The binder covered a patch of strands and loops on its target, a cytoplasmic protein from Actinomycetes. On this surface, aromatic and aliphatic side chains lay alongside lysines, an arginine and exposed backbone.

Target sequence: MSAAGDRLQDTARRAALALPDVSHGYPFTPGLDVYKVAGKVFLIVTEDPDEQIITVKCEPEHARAQERGHASITPGRYLDKRHWISLGPGPGITERLVTDAVEDSYDLVAGQLPRRDRPSVR

Starting design, a helical minibinder of 64 residues: MTEEEELKFQRENAKEILSILKFVIKKLKIKSKEELLKALERAAKDFPKKAREFMFEEFLKYIQ

Folding the sequences together gives this model.
Amino acid sequence: MSAAGDRLQDTARRAALALPDVSHGYPFTPGLDVYKVAGKVFLIVTEDPDEQIITVKCEPEHARAQERGHASITPGRYLDKRHWISLGPGPGITERLVTDAVEDSYDLVAGQLPRRDRPSVR
Amino acid sequence: MTEEEELKFQRENAKEILSILKFVIKKLKIKSKEELLKALERAAKDFPKKAREFMFEEFLKYIQ
């Protein structure tokens, strides 16, 4: 367990709870905090002190780009590896990047247009 | 939403929940039939009857 892992997970929780109509809990095991919107999962916080990660939904092309750009971003655990990524603490894993990942996952799951279809100026 | 569209939505949602459950079971090496069925019951709690039947059928195939 690490301060950087704690900060990553606290950032993700805050970002998720700032979004409308979010619920969360531990439906599977005490160490897996699952966040839902409209009954669908968009964020999983893995509280394992030896592997502090978050898992979010991501457009496949953007997911591969993120995996290439960051050593601590990997294909998603638990779910479809094309559309999900897992983020651990590491170089370049800023609070802004984590917040954006959570918000983008929420938008995808809630049925809104994917943010990746918009220019970076958005 | 039509009844068919609602069932499709619930089945897709159920598949995601089962995927997470299977991973957790494997990682924690949960082998007790009682614990496995309790975990499934919790995961299926808020699903409609047909979706719960689908989840049980798929899960029983997984644990034999």
């Amino acid at each position: 367990m690490s301060a950087a892992g704690d900060r990553l997970q606290d950032t993700a929780r805050r970002a998720a709870l700032a979004l409308p109509d979010v619920s969360h809990g531990y439906p599977f095991t005490p160490g897996l905090d699952v966040y839902k919107v409209a009954g669908k999962v968009f964020l999983i916080v893995t509280e394992d002190p030896d592997e502090q990660i978050i898992t979010v939904k991501c457009e496949p092309e953007h997911a591969r780009a993120q995996e290439r750009g960051h050593a601590s971003i990997t294909p998603g655990r638990y779910l479809d590896k094309r559309h999900w990524i897992s983020l651990g603490p590491g170089p370049g894993i800023t609070e802004r990047l984590v917040t954006d990942a959570v918000e983008d996952s929420y938008d995808l799951v809630a049925g809104q247009l994917p943010r990746r279809d918009r220019p970076s100026v958005r | 939403m039509t009844e068919e569209e609602e069932l499709k939505f619930q089945r897709e949602n159920a598949k995601e929940i089962l995927s997470i459950l299977k991973f957790v079971i494997k990682k924690l090496k949960i082998k007790s039939k009682e614990e496995l069925l309790k975990a499934l019951e919790r995961a299926a709690k808020d699903f409609p009857k047909k979706a719960r039947e689908f989840m049980f059928e798929e899960f029983l195939k997984y644990i034999q």

The binder's first helix made most of the initial contacts, lying across target F28, Y78 and L79 and reaching G39 and K40. Each step altered the incumbent, the best design so far. All structures and outcomes were computed rather than measured, so experiments might disagree.

## Step 1: R42N

Binder R42, in the second helix, hydrogen-bonded to the backbone of target P27. Introduced into this binder, R42N was predicted to be neutral, and the starting design stayed. Asparagine kept the bond, suggesting that arginine's length and charge added little.

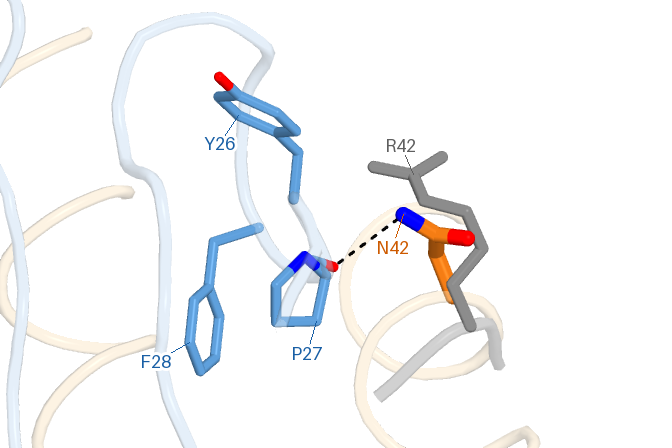
R42N beside target Y26, P27 and F28, with the old side chain gray, the new one orange and target residues blue. In every panel, a dashed line is a polar contact in that particular model; the description keeps to bonds found in a majority of the models.

## Step 2: I17E and L21V

Binder I17 and L21, in the first helix, both rested against target F28. With I17E and L21V, predicted binding came out weaker than the incumbent's, and the pair was dropped. The variant could not be placed reliably. A charge beside the aromatic ring, a shorter hydrophobic side chain, or both may have been responsible.

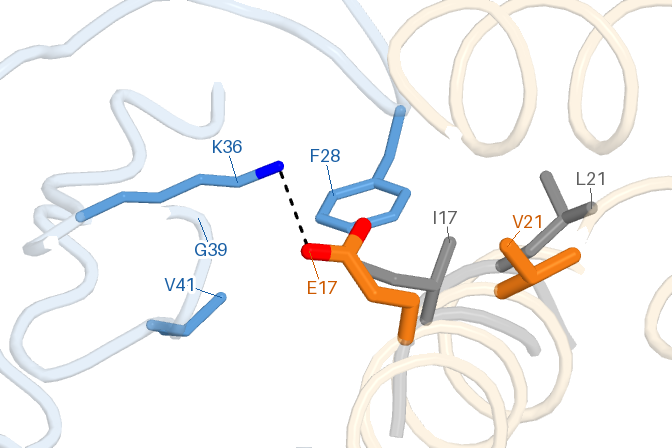
I17E and L21V near target F28, K36, G39 and V41.

## Step 3: R42K

Lysine replaced binder R42, the hydrogen-bond partner of target P27. The modelled complex held together more tightly, and the R42K variant became the incumbent. K42 lay against the proline without that bond, so nonpolar contact may have suited this spot better.

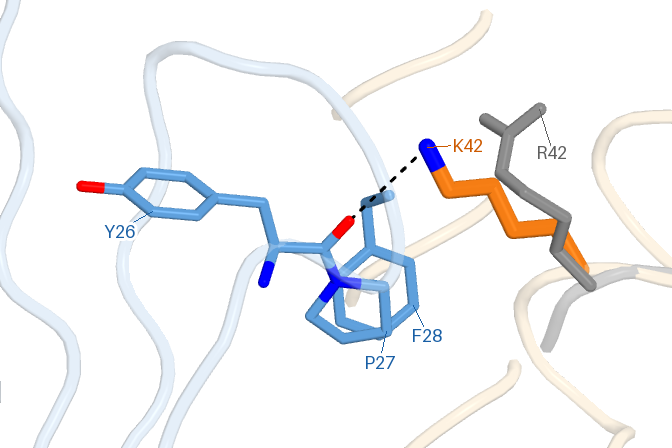
R42K beside target Y26, P27 and F28.

## Step 4: E16Y

Binder E16, in the first helix, formed a salt bridge with target K40 and touched target L79. Relative to the incumbent, E16Y was expected to bind far worse and was discarded. No dependable pose emerged. A bulky, neutral ring was plausibly a poor substitute for a carboxylate among the target's lysines.

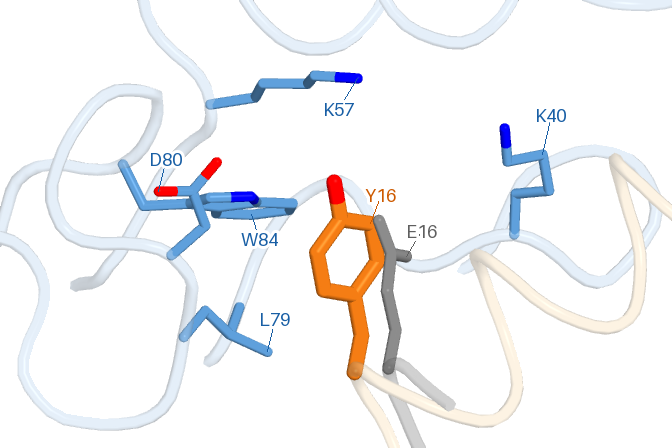
E16Y among target K40, K57, L79 and W84.

## Step 5: S19T, D46W and L60E

Binder S19 hydrogen-bonded to the backbone of target Y78, while binder D46 and L60, in the second and third helices, had no lasting target contact. The takeaway for S19T, D46W and L60E was a large predicted improvement, and all were carried forward.

W46 spread over target H24, G25, P27, V34 and K36, with a backbone hydrogen bond to K36. T19 leaned on target L79, and E60 stayed out of the interface. Binder I20 also gained target V41, and binder F47 gained target P27 and F28. The broad tryptophan ring seemed the likeliest contributor, though it was not tested alone.

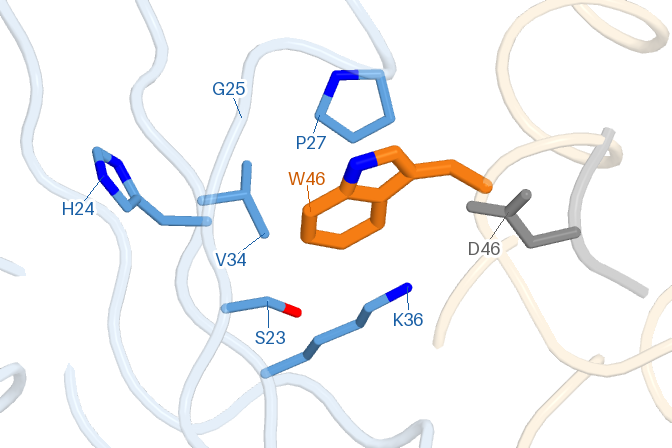
D46W with target H24, G25, P27, V34 and K36.

## Step 6: I17S and F23W

In the first helix, binder I17 touched target F28, and binder F23 lay against target R77 and Y78. In the I17S and F23W variant, the binder's computed hold was stronger, making it the incumbent.

S17 only grazed target F28, while W23 kept the phenylalanine's partners. A larger ring against arginine and tyrosine may have outweighed losses elsewhere, including the bridge from binder E16 to target K40, but the two changes were not separated.

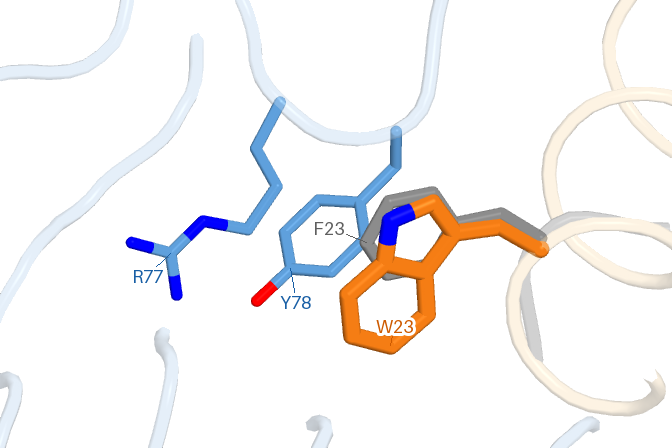
F23W beside target R77 and Y78.

## Step 7: N13E and F47Y

Binder N13, in the first helix, hydrogen-bonded to the backbone of target G39 and touched target K40. Binder F47, in a loop, contacted target F28 and V41. Introduced together, N13E and F47Y were a major predicted setback and were not kept.

E13 still touched the lysine but lost the backbone bond, consistent with a carboxylate's inability to donate one. Y47 traded its hydrophobic partners for contact and a hydrogen bond with target K36. Either loss could have mattered.

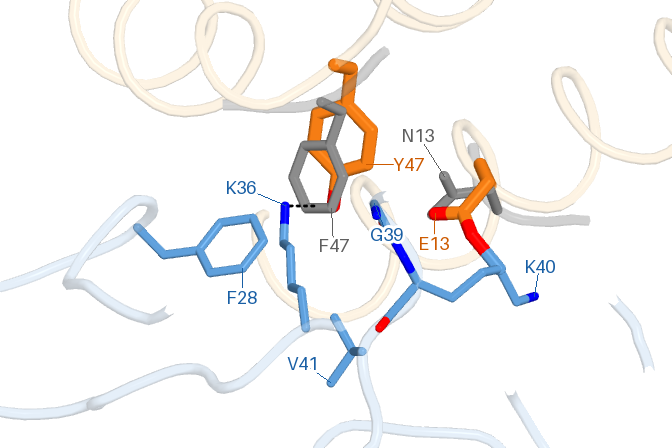
F47Y and N13E near target F28, K36, G39, K40 and V41.

## Step 8: N13W

Binder N13, the partner of target G39 and K40, was next changed alone. With N13W, predicted binding came out far weaker, and the incumbent stood. The variant had no trustworthy placement. The site probably needed a small polar group able to approach the target backbone.

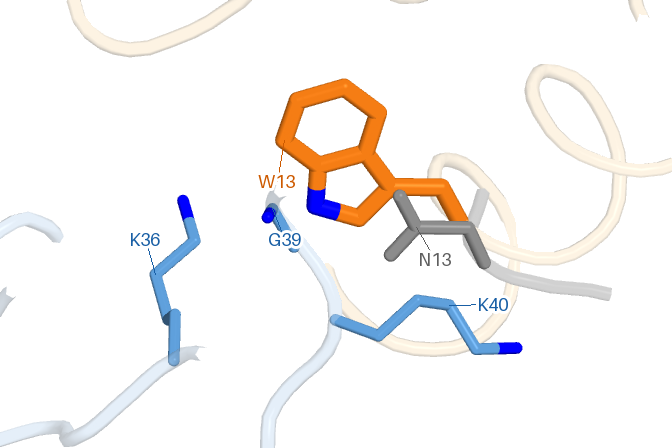
N13W near target K36, G39 and K40.

## Step 9: E12D, N13D and F47I

Binder E12 brushed target K40, N13 bonded to target G39, and F47 sat against target F28 and V41. The complex with E12D, N13D and F47I was modelled as much less tight, and the changes were dropped. Without a settled pose, contacts could not explain this, although aspartate lacks asparagine's hydrogen-bond donor and isoleucine lacks a ring.

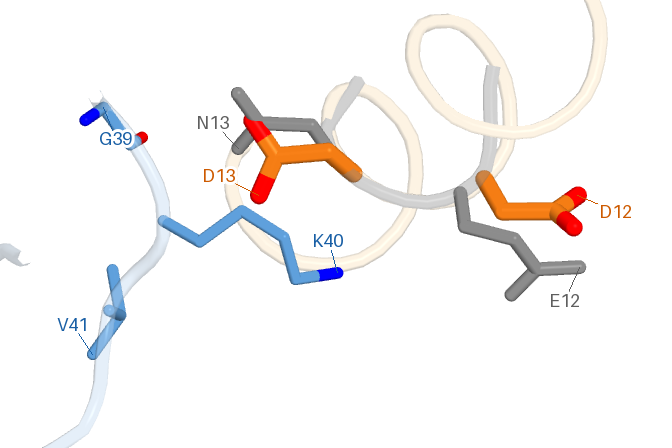
N13D and E12D near target G39, K40 and V41.

## Step 10: S17L, K42L and A43V

Binder S17 skimmed target F28, K42 skimmed target Y26 and P27, and A43, in the second helix, rested on target F28. Relative to the incumbent, the S17L, K42L and A43V variant was expected to bind far worse and was set aside.

L17 made only glancing contacts, L42 made no steady ones, and V43 stayed on target F28. Binder V24 lost target F28, W46 lost target V34, and F47 lost target V41. Added bulk around the target's phenylalanine may have shifted the binder.

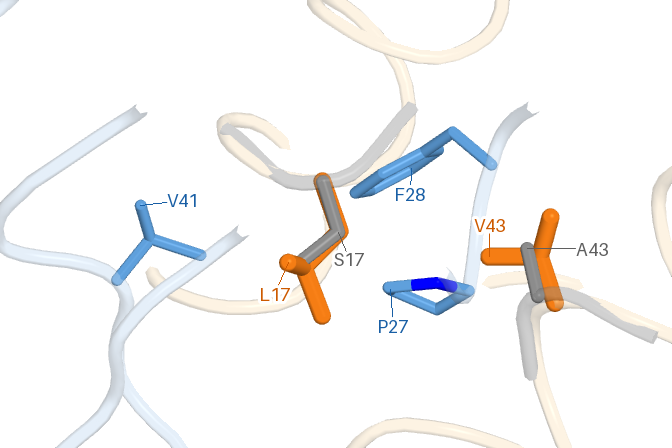
A43V and S17L around target P27, F28 and V41.

## Step 11: F9L, N13D and W23F

Along the first helix, binder F9 contacted target K40, Q112 and L113, N13 bonded to target G39, and W23 covered target R77 and Y78. The takeaway for F9L, N13D and W23F was that predicted binding deteriorated sharply, so none was kept.

L9 scarcely reached target K40, D13 lost the backbone bond, and F23 retained its partners. The missing bond echoed step 7, but the smaller side chains may also have contributed.

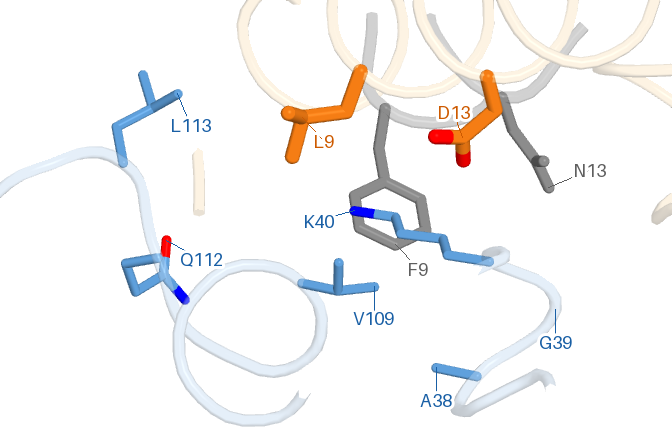
F9L and N13D near target G39, K40, Q112 and L113.

## Step 12: W23F and W46D

Binder W23 lay on target R77 and Y78, and W46 covered the patch around target P27 and V34. In the variant reverting both, W23F and W46D, the computed hold was far weaker, and the tryptophans stayed.

F23 kept the same neighbors, whereas D46 made no stable contact, and binder N13 lost target G39 and K40. This again pointed toward W46 as an anchor without isolating it.

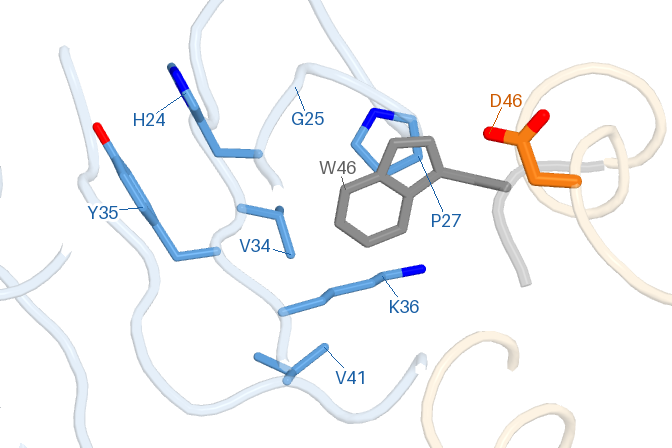
W46D with target H24, G25, P27, V34 and K36.

## Step 13: I20N, L21D and W23Y

Binder I20 nestled among target F28, V41, I44, Y78 and L79, with L21 on target F28 and W23 on target R77 and Y78. Introduced into this binder, I20N, L21D and W23Y were a severe predicted setback and were discarded. No reliable complex resulted. Polar groups on this hydrophobic face would probably shed water with little in return.

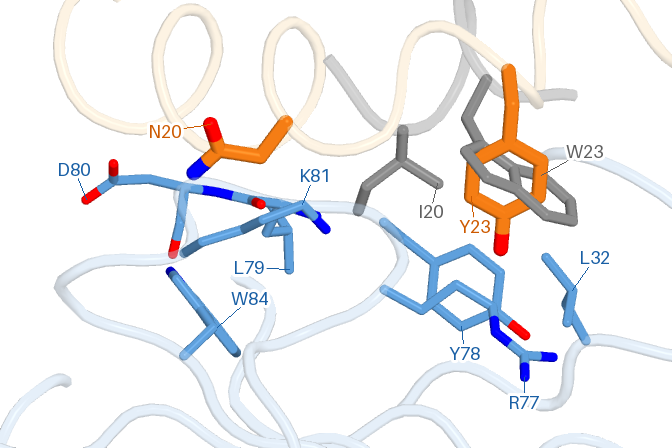
I20N and W23Y, overlaid on the earlier design's pose, near target R77, Y78 and L79.

## Step 14: V24L

Binder V24, in the first helix, touched target F28 and T29. With V24L, predicted binding came out far weaker, so valine remained.

L24 kept both contacts and reached target L32, but binder W46 lost its packing against target H24, V34 and K36. The longer side chain apparently displaced the binder, suggesting that a local gain can cost more elsewhere.

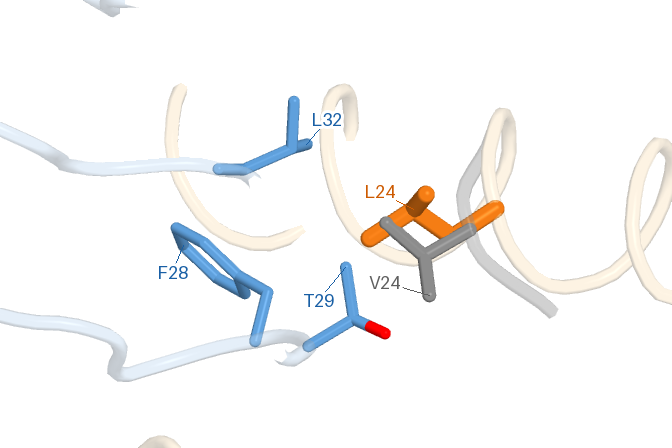
V24L beside target F28, T29 and L32.

## Step 15: L21M and F47V

Binder L21 and F47 both met target F28, and F47 also met target V41. The complex with L21M and F47V was predicted to be much looser, leaving the incumbent in place.

M21 still contacted target F28, but V47 merely brushed target K36 and G39, and binder W46 lost packing on target V34 and K36. Valine may have been too small to replace the ring, although methionine's share was unresolved.

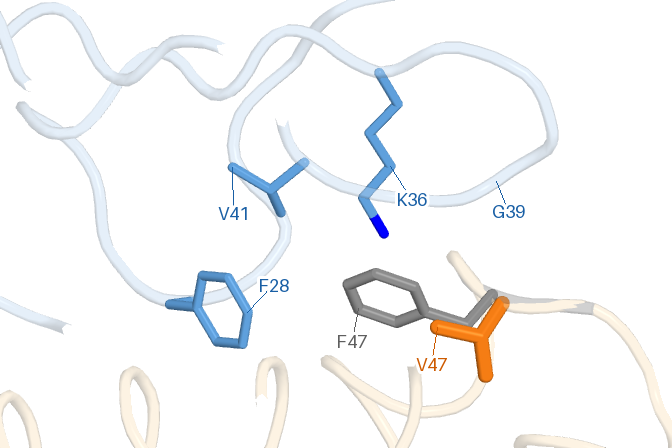
F47V near target F28, K36, G39 and V41.

## Step 16: S17M and L21W

Binder S17 lightly touched target F28, while L21 sat against it. Relative to the incumbent, the S17M and L21W variant was expected to bind far worse and was dropped. Both new residues repeated the old contacts, which left the decline unexplained, though crowding was possible.

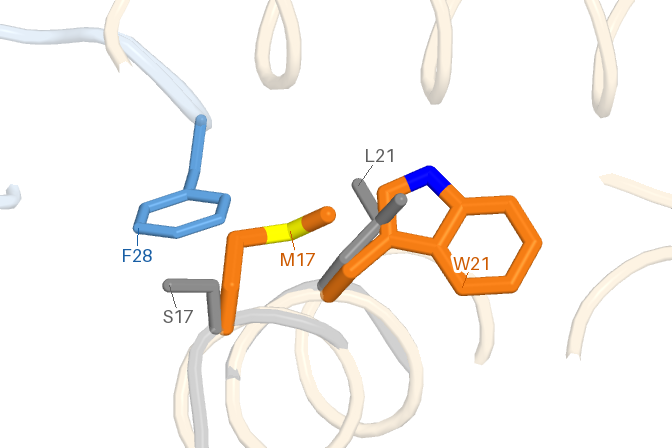
L21W and S17M beside target F28.

## Step 17: I20A

Binder I20 filled the space among target F28, V41, I44, Y78 and L79. The takeaway for I20A was a steep fall in predicted binding, and isoleucine was retained. No convincing pose was found. Alanine is nonpolar and favors helices, so lost side-chain volume was the likely cause.

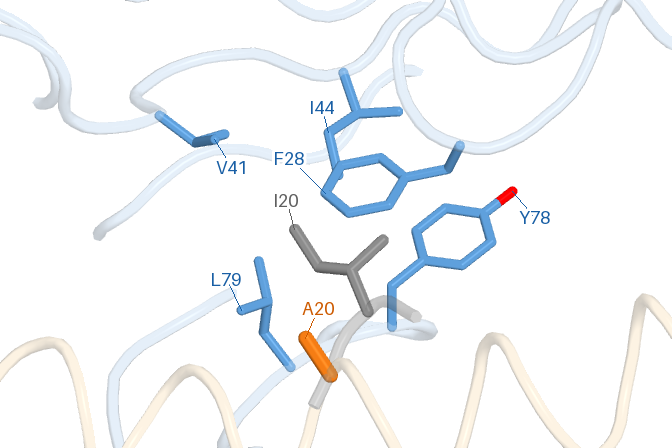
I20A, overlaid on the earlier design's pose, among target F28, V41, I44, Y78 and L79.

## The resulting design

The best design came from step 6 and carried I17S, S19T, F23W, R42K, D46W and L60E. It was predicted to bind far better than the start, with a confidently modelled interface.

Final sequence: MTEEEELKFQRENAKESLTILKWVIKKLKIKSKEELLKALEKAAKWFPKKAREFMFEEFEKYIQ

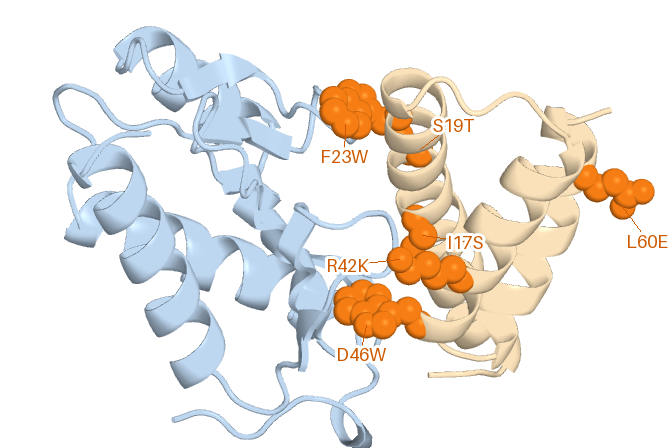
The final complex, with the target pale blue, the binder pale orange and side chains that differ from the start as orange spheres.

The predictions favored a closely fitted hydrophobic face, with binder I20 at its center and L21, V24, A43 and F47 around target F28. They favored designs with tryptophan at binder position 46, over target P27 and V34, and at 23, against target R77 and Y78, although both arrived with other changes. Among the binder's polar residues, they preferred a small amide at 13 for the target G39 backbone, lysine at 42, and an acid at 16, which finally paired with target K57.

Single changes argued against shrinking binder I20, lengthening V24, or placing large rings at 13 or 16. Combined changes argued, less directly, against acids at 13, replacing F47, and adding charge or bulk around target F28.